Nanobody edits against a PemK/MazF family toxin

The target was a type II toxin-antitoxin system PemK/MazF family toxin from Bacillales.

Target sequence: MKPGEIYDLYFPFKTPIKPGQEMGKIRPALILAVSSSGTALALSLKITGTGPTSEYPYRIPIFFWRDANLDKPSYVELDTEMPIRIISRQYPRGELKPADFNNVLKEYRKYKLG

Starting nanobody, numbered sequentially along the chain like the target: DVQLVESGGGLVQPGGSLRLSCAASGFPFDFYTLGWFRQAPGKEREFIGAIVWSLGWTYYADSEQGRFTISRDNSKNTLYLQMNSLRPEDTAVYYCAKQAGLGPIKTSPSGYAYWGQGTLVTVSS

A model of the two together, with the target as the first chain:
């Protein structure tokens, strides 16, 4: 795992659900950062096919989504931070072009600091 | 369980310097935000600044620009506040705190879930 890579990750639903309902979904996720400490953690952000709205204002477009091996226009959701363990045996399903990754990182810094 | 323990407070003359430490344990630090606050007698807790641990991004209240520096030592799980050019109005109890979530840096005490017991800094001749 390294910053810029995309993995399919499981995201559980936040609210209690009735028996027989889905407990969560697999979604593509961007690896934003990896820890330099001994914890072997990465910070992930969810990728969605739905653009920003007034309710979801932190969706950042991926301009080169085909080159990232995504099958439709897609967006990174800045407010979906999930720490995960780094697993060395998994292949990424894609990787952002540097221009897209740098844009997401810039927008995440503004989101975090602002 | 989360623990935050401040140390390094004491009496210092105006114009002096002091480095406060906050020993932190009981949580994965990596992407969390830790902050410094202070509370002068009869006043509310005031935000000084914060750091996003693994990213190293710092944010300071405007009133503290240029005199105070936040840093951390990953090997010791310790947060630092370097205070220079101290003035009598810097007299306060200084607290470190851990922000509740991974979202944007919060500047109000209500955004922080865990607090140390504080360390007293007195700036007087």
């Amino acid at each position: 795992m390294k910053p810029g890579e995309i993995y399919d990750l499981y995201f559980p639903f936040k609210t209690p659900i009735k028996p027989g309902q889905e407990m969560g979904k697999i979604r593509p996720a961007l690896i934003l950062a990896v820890s330099s400490s001994g914890t072997a953690l990465a910070l992930s952000l969810k990728i969605t096919g739905t653009g920003p709205t007034s309710e979801y204002p932190y969706r950042i477009p991926i301009f080169f989504w085909r080159d990232a091996n995504l099958d439709k226009p897609s967006y990174v959701e800045l407010d979906t931070e999930m720490p995960i363990r780094i697993i060395s045996r998994q292949y990424p399903r894609g990787e952002l072009k540097p221009a897209d990754f740098n844009n997401v990182l810039k927008e995440y810094r503004k989101y975090k600091l602002g | 369980d989360v623990q935050l323990v401040e140390s390094g407070g004491g009496l210092v003359q105006p114009g002096g310097s002091l480095r406060l430490s906050c020993a932190a344990s009981g949580f994965p630090f990596d992407f969390y935000t830790l902050g410094w606050f202070r509370q002068a007698p009869g006043k509310e807790r005031e935000f000084i600044g914060a750091i996003v641990w693994s990213l190293g991004w710092t944010y300071y209240a405007d009133s503290e620009q240029g005199r105070f520096t936040i840093s951390r030592d990953n090997s010791k799980n310790t947060l630092y506040l370097q205070m220079n050019s101290l003035r009598p109005e810097d007299t306060a109890v200084y607290y470190c705190a851990k922000q509740a979530g991974l979202g944007p840096i919060k500047t109000s005490p209500s955004g922080y879930a865990y607090w140390g017991q504080g360390t007293l800094v007195t700036v007087s001749s």

All structures and binding outcomes here were predicted by computation rather than measured.

Round 1 changed phenylalanine 31 to valine in the binder's CDR1. The ring had rested on target residues Ala33 to Ser35 and Leu41 to Leu43. For the valine variant, predicted binding stayed about the same. Val31 touched only the target's Pro83, and new contacts elsewhere, including binder Pro28 against target Leu41, may have offset the loss. The starting design remained the template, the best design so far and the basis for the next edit.

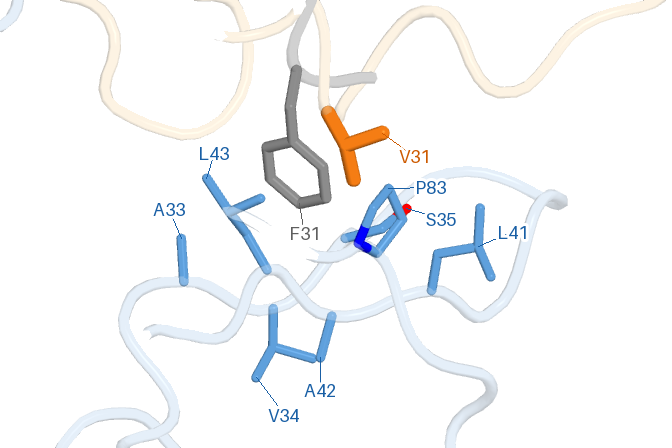
Phenylalanine 31 (gray) to valine (orange), with target residues Ala33 to Ser35, Leu41 to Leu43 and Pro83 in blue. Throughout, dashed lines are the polar contacts of just the one model drawn; the text follows the consensus of the predictions, so the two can differ.

Round 2 changed leucine 55 to phenylalanine in CDR2. The leucine had only grazed the target's Ala33 and Tyr108. Relative to the template, computed binding improved. Phe55 settled against target Leu32 and Ala33 on a strand and Leu105 and Tyr108 on a helix. The larger ring probably filled a hydrophobic patch that leucine could hardly reach. The edit was carried forward.

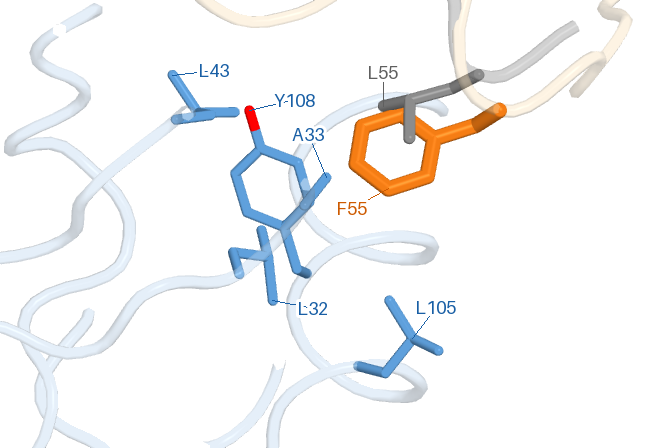
Leucine 55 to phenylalanine, with target Leu32, Ala33, Leu43, Leu105 and Tyr108.

Round 3 changed serine 54 to tyrosine in CDR2, where the serine had made no lasting contact with the target. With this edit applied, binding was predicted to be enhanced. Tyr54 lay against target Ala33 and Val34 and hydrogen-bonded to the Val34 backbone, while the binder's Phe55 let go of Ala33. In this template, the added hold on the strand plausibly helped. The tyrosine was kept.

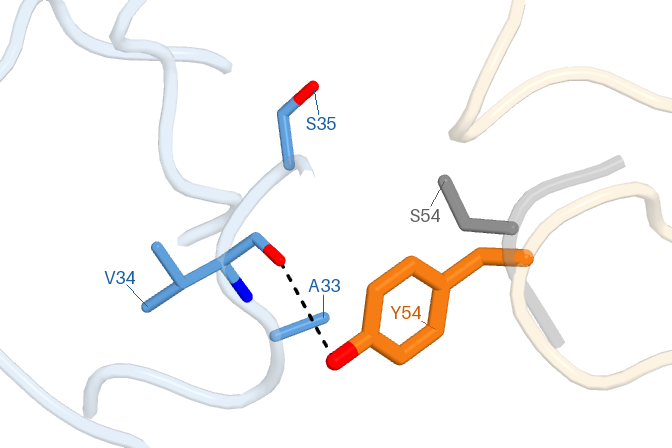
Serine 54 to tyrosine, with target Ala33, Val34 and Ser35.

Round 4 changed tyrosine 54 to leucine, replacing the side chain that covered target Ala33 and Val34 and bonded to the latter's backbone. For the leucine variant, modelled binding deteriorated. Leu54 retained only Ala33, and the binder's Phe31 lost its contacts with Ala33 and Val34. Leucine has no polar side-chain group, and the missing hydrogen bond together with the looser packing nearby may have been the cost. The template kept Tyr54.

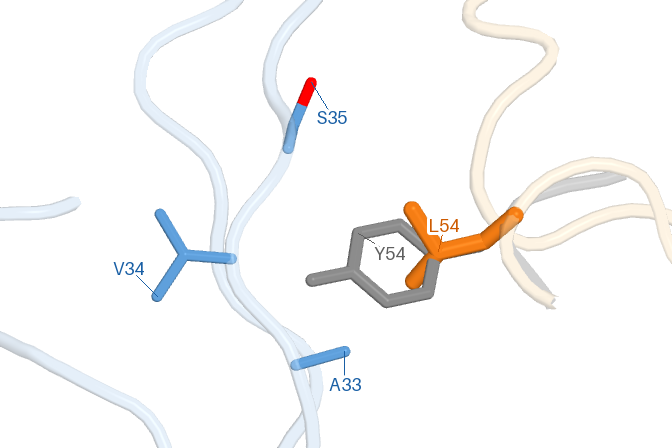
Tyrosine 54 to leucine, with target Ala33, Val34 and Ser35.

Round 5 changed tryptophan 57 to phenylalanine in CDR2. The indole had stretched across the target's helical residues Leu105, Tyr108, Arg109, Lys112 and Leu113. Relative to the template, predicted binding was essentially unchanged. Phe57 still covered Tyr108, Arg109 and Lys112, which suggested that a smaller aromatic ring could do most of the work. The edit was not adopted.

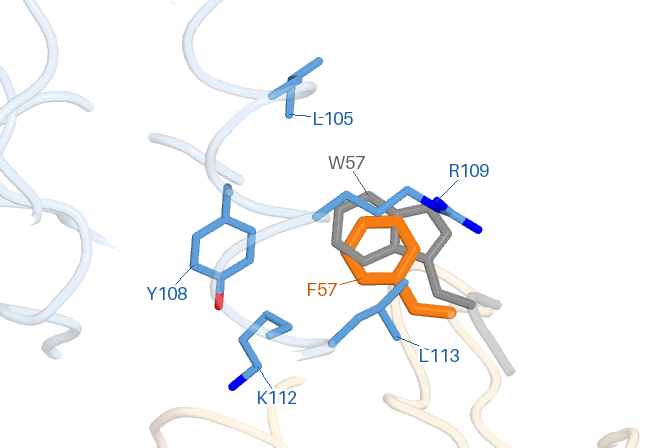
Tryptophan 57 to phenylalanine, with target Leu105, Tyr108, Arg109, Lys112 and Leu113.

Round 6 combined phenylalanine 31 to tryptophan in CDR1 with leucine 102 to valine and proline 104 to glycine in CDR3. Phe31 had covered target Ala33 to Ser35 and Leu41 to Leu43. Leu102 had touched target Glu81 and Pro83 and bonded through its backbone to Lys112, while Pro104 had leaned on target Tyr111 and Lys112. With these edits applied, computed binding was greatly reduced. Trp31 traded Ala33 for Pro83, Val102 lost Pro83, and Gly104 only brushed the helix. A more flexible, less well packed CDR3 was one possible cause, but no edit could be singled out. All were discarded.

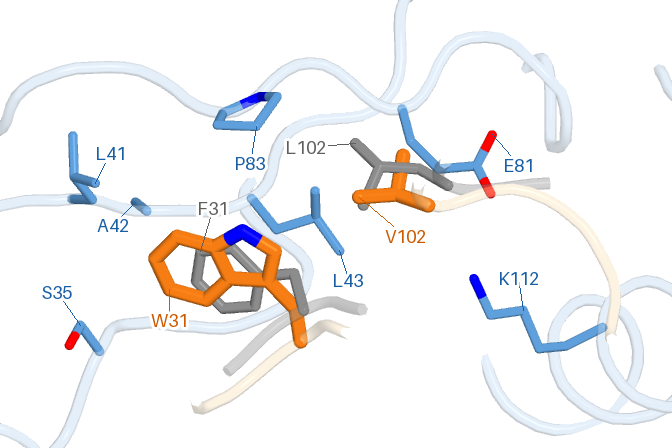
Phenylalanine 31 to tryptophan and leucine 102 to valine, with target Ser35, Leu41 to Leu43, Glu81, Pro83 and Lys112.

Round 7 changed proline 28 to leucine in CDR1. The proline had sat against target Thr39 and Leu41. For this variant, binding was expected to remain about the same. Leu28 made no persistent contact, so the proline's packing had probably contributed little. The template stood.

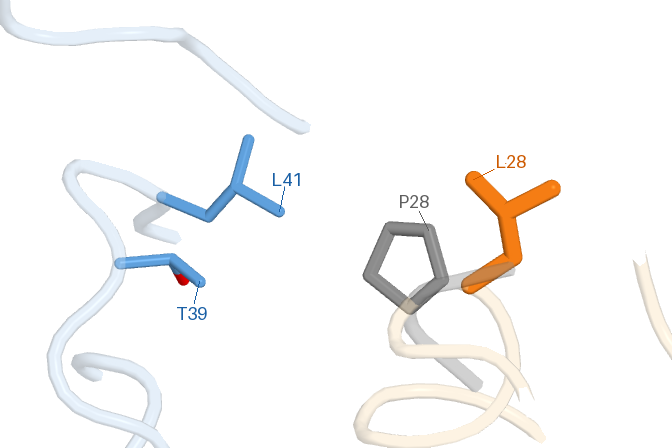
Proline 28 to leucine, with target Thr39 and Leu41.

Round 8 combined tyrosine 54 to asparagine and tyrosine 59 to phenylalanine in CDR2 with glycine 103 to alanine in CDR3. Tyr54 had held target Ala33 and Val34, Tyr59 had skimmed target Leu113, and the Gly103 backbone had bonded to target Lys112. Relative to the template, predicted binding deteriorated sharply. Asn54 hydrogen-bonded to target Ser36 and the Val34 backbone but lacked the ring's packing, while Phe59 and Ala103 kept their predecessors' contacts. Lost packing at 54 or strain from a methyl group at 103 might have mattered, but the effects could not be separated. None of the edits was kept.

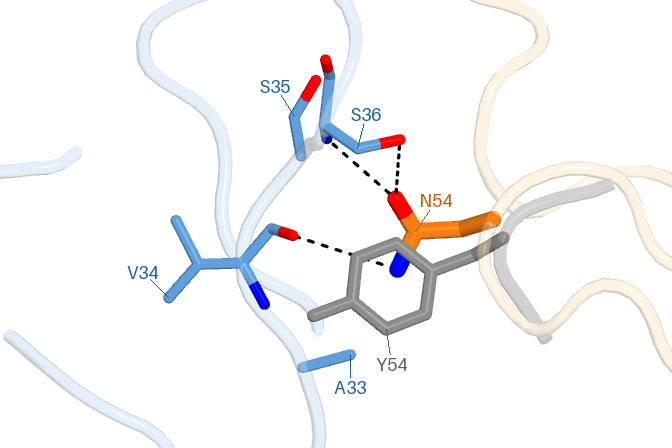
Tyrosine 54 to asparagine, with target Ala33, Val34, Ser35 and Ser36.

Round 9 combined phenylalanine 29 to serine in CDR1 with leucine 102 to phenylalanine and threonine 107 to lysine in CDR3. Phe29 and Thr107 had lacked stable target contacts, while Leu102 had met target Glu81, Pro83 and, through its backbone, Lys112. With these edits applied, modelled binding was enhanced. Phe102 kept Glu81 and Pro83 and reached target Leu43, though the bond to Lys112 disappeared. Ser29 grazed target Leu41, and Lys107 grazed target Leu113 and Gly114. New hydrogen bonds joined binder Asp30 to target Ser36 and the binder's Gly103 backbone to Glu81. These bonds and the wider packing may have helped, but the gain belonged to the set, which became the template.

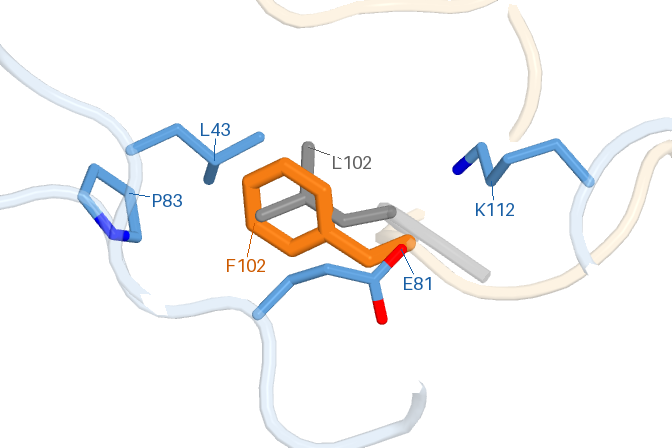
Leucine 102 to phenylalanine, with target Leu43, Glu81, Pro83 and Lys112.

Round 10 changed tryptophan 57 to glutamate. The tryptophan had lain along the target helix from Leu105 to Leu113. For the glutamate variant, binding was predicted to deteriorate. Glu57 formed a salt bridge with target Arg109 but touched nothing else. A charge pair apparently could not replace a ring covering the helix's nonpolar surface, which can include the hydrocarbon stems of arginine and lysine. Trp57 stayed.

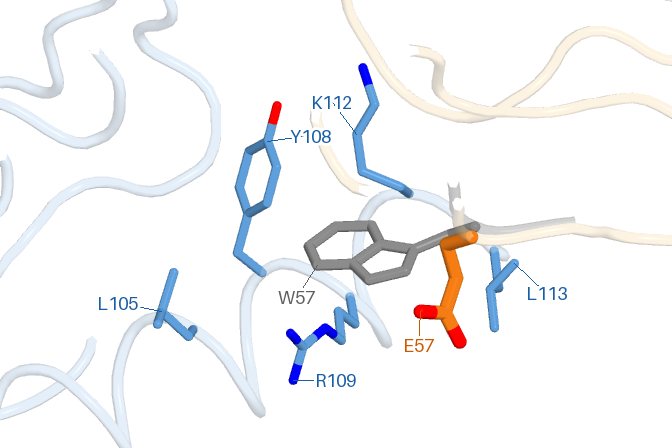
Tryptophan 57 to glutamate, with target Leu105, Tyr108, Arg109, Lys112 and Leu113.

Round 11 changed tyrosine 54 to valine. The tyrosine had still been lying on target Ala33 and Val34, bonded to the Val34 backbone. Relative to the template, computed binding held about level. Val54 scarcely reached Ala33, and the binder's Asp30 backbone gained a bond to target Ser35. The contacts at 54 did not explain why valine was tolerated when leucine had not been, although the round 9 edits may have made the position less important. The template was unchanged.

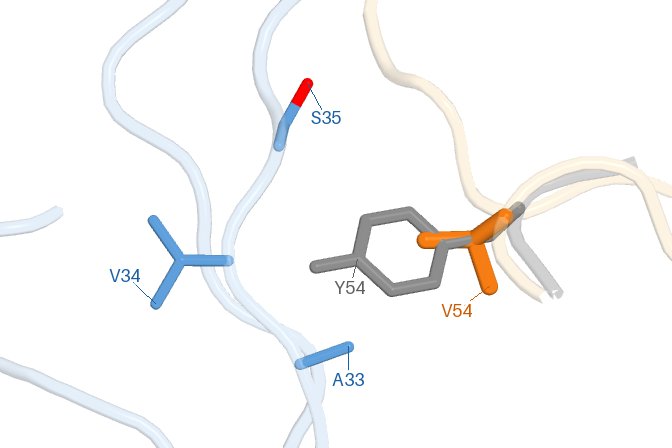
Tyrosine 54 to valine, with target Ala33, Val34 and Ser35.

Round 12 changed tyrosine 54 to arginine, again replacing the ring on target Ala33 and Val34. With arginine in place, predicted binding was maintained. Arg54 touched Ala33 and preserved the bond to the Val34 backbone. Its long stem and polar tip could plausibly stand in for tyrosine, though valine had suggested that this template did not need the bond. Tyr54 was retained.

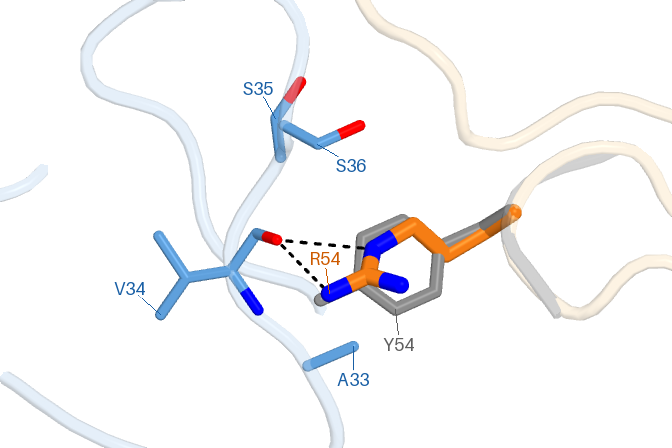
Tyrosine 54 to arginine, with target Ala33, Val34, Ser35 and Ser36.

Round 13 changed proline 28 to threonine. By then the proline only skimmed target Thr39 and Leu41. For the threonine variant, modelled binding stayed much the same. Thr28 touched those residues just as lightly, consistent with a peripheral position. The edit was set aside.

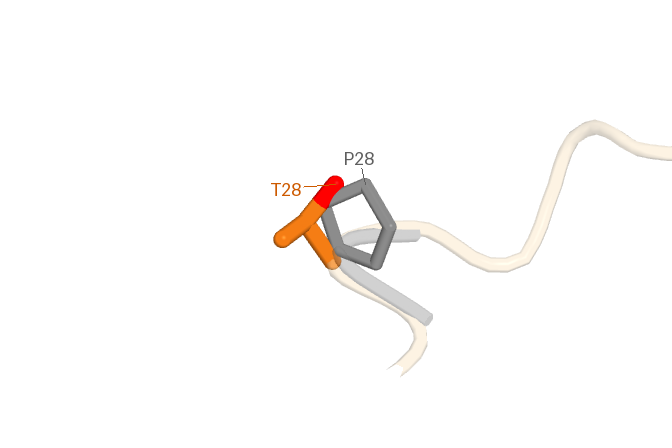
Proline 28 to threonine, with no target residue near enough to be drawn.

Round 14 changed serine 29 to glycine. The serine had made only glancing contact with target Leu41. Relative to the template, expected binding showed no clear change. Gly29 brushed target Ser35, Ser37, Thr39 and Leu41, and the serine hydroxyl seemed dispensable. The template kept Ser29.

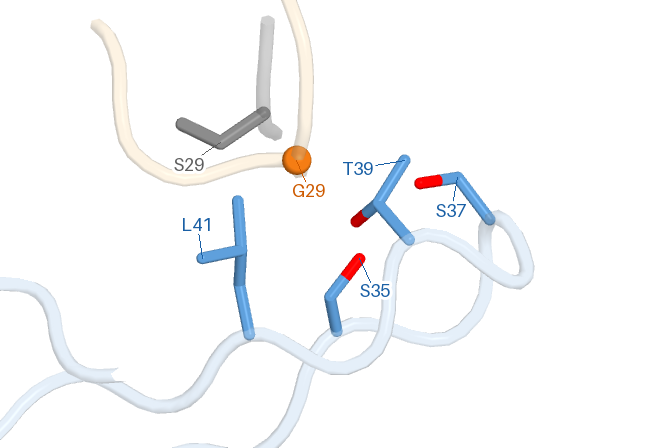
Serine 29 to glycine, with target Ser35, Ser37, Thr39 and Leu41.

Round 15 changed aspartate 30 to glutamine in CDR1. The aspartate had rested on Ser35 in a target loop and hydrogen-bonded to both Ser35 and Ser36. With this edit applied, binding was predicted to be maintained. Gln30 kept the packing and bond to Ser35 but lost Ser36, suggesting that a neutral polar group sufficed. The edit was not carried forward.

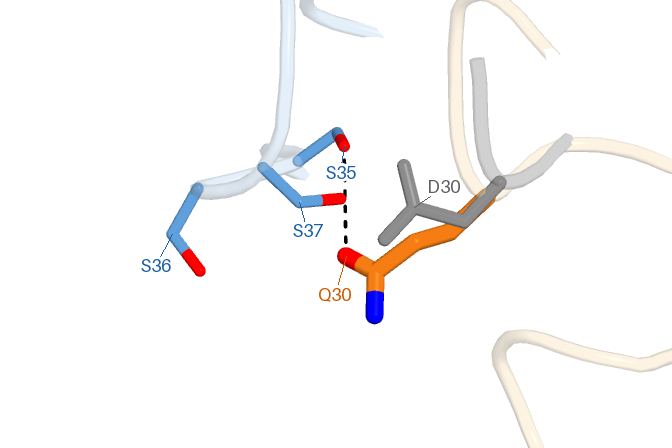
Aspartate 30 to glutamine, with target Ser35, Ser36 and Ser37.

Round 16 changed glycine 103 to phenylalanine in CDR3. The glycine backbone had hydrogen-bonded to target Glu81 and Lys112. For this variant, computed binding deteriorated greatly. Phe103 pressed against target Tyr108 and Lys112, but the backbone bonds vanished, and binder Val52, Trp57 and Phe102 lost target Lys112, Leu105 and Glu81, respectively. The ring probably displaced a loop that glycine had allowed to lie close to the target. Gly103 stayed.

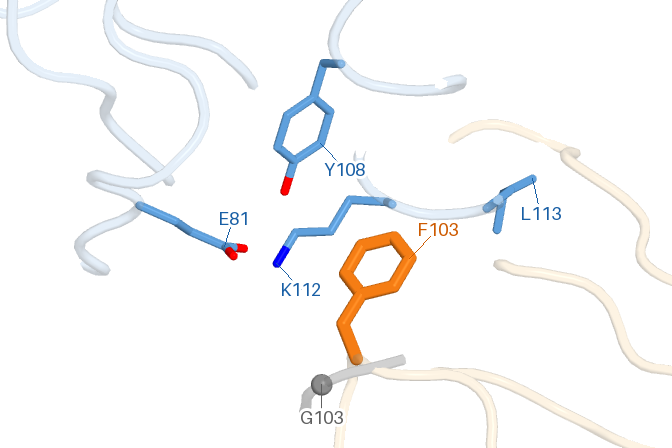
Glycine 103 to phenylalanine, with the old binder overlaid on the new pose beside target Glu81, Tyr108, Lys112 and Leu113.

Round 17 combined serine 29 to aspartate in CDR1 with glycine 101 to asparagine and phenylalanine 102 to leucine in CDR3. Ser29 had grazed target Leu41, Gly101 had made no lasting contact, and Phe102 had covered target Leu43, Glu81 and Pro83. Relative to the template, predicted binding was about the same. Asp29 settled against Leu41, Asn101 found no stable partner, and Leu102 lost Leu43. Either that loss mattered little or the other edits compensated, so the round 9 gain still could not be assigned to Phe102. The edits were not kept.

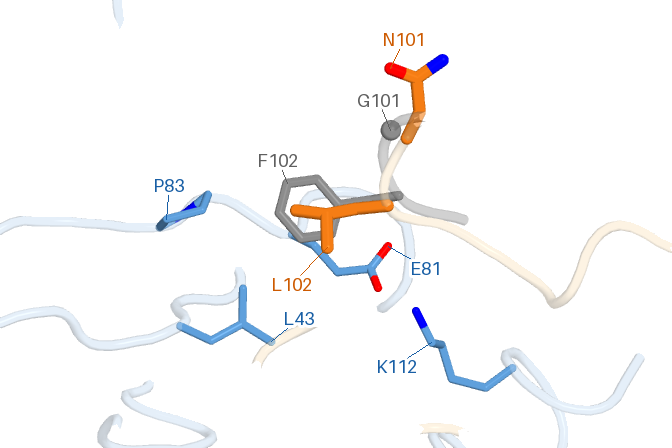
Phenylalanine 102 to leucine and glycine 101 to asparagine, with target Leu43, Glu81, Pro83 and Lys112.

The best design overall was the template from round 9, predicted to bind far better than the start, with a confidently modelled interface. It carried phenylalanine 29 to serine, serine 54 to tyrosine, leucine 55 to phenylalanine, leucine 102 to phenylalanine and threonine 107 to lysine.

Final sequence: DVQLVESGGGLVQPGGSLRLSCAASGFPSDFYTLGWFRQAPGKEREFIGAIVWYFGWTYYADSEQGRFTISRDNSKNTLYLQMNSLRPEDTAVYYCAKQAGFGPIKKSPSGYAYWGQGTLVTVSS

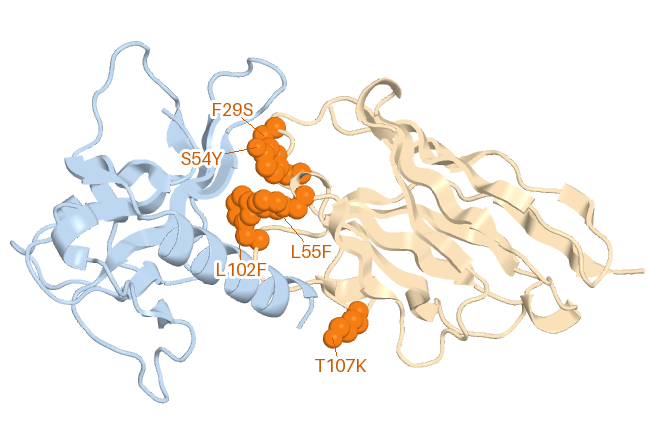
The whole final complex, with the target pale blue, the binder pale orange and side chains that differ from the start as orange spheres.

The predictions favored a binder with aromatic side chains in CDR2: phenylalanine at 55 to bridge target Leu32, Leu105 and Tyr108, and tryptophan or phenylalanine at 57 along the helix. Tyrosine at 54 helped against target Ala33 and Val34, although valine and arginine matched it in the later template. In CDR3 they favored glycine at 103, its backbone bonded to target Glu81 and Lys112. The best-performing designs flanked it with phenylalanine or leucine at 102 and proline at 104, while binder Val52 and the Ile105 backbone also held Lys112.

CDR1 was more forgiving. Aspartate or glutamine at 30 served to bond with target Ser35, positions 28 and 29 tolerated several residues, and Phe31, despite its broad contacts, could be replaced by valine in the starting design. The predictions argued against glutamate at 57, a bulky ring at 103 and, in the earlier template, leucine at 54. They also strongly disfavored Trp31 with Val102 and Gly104, and Asn54 with Phe59 and Ala103, each judged only as a combination.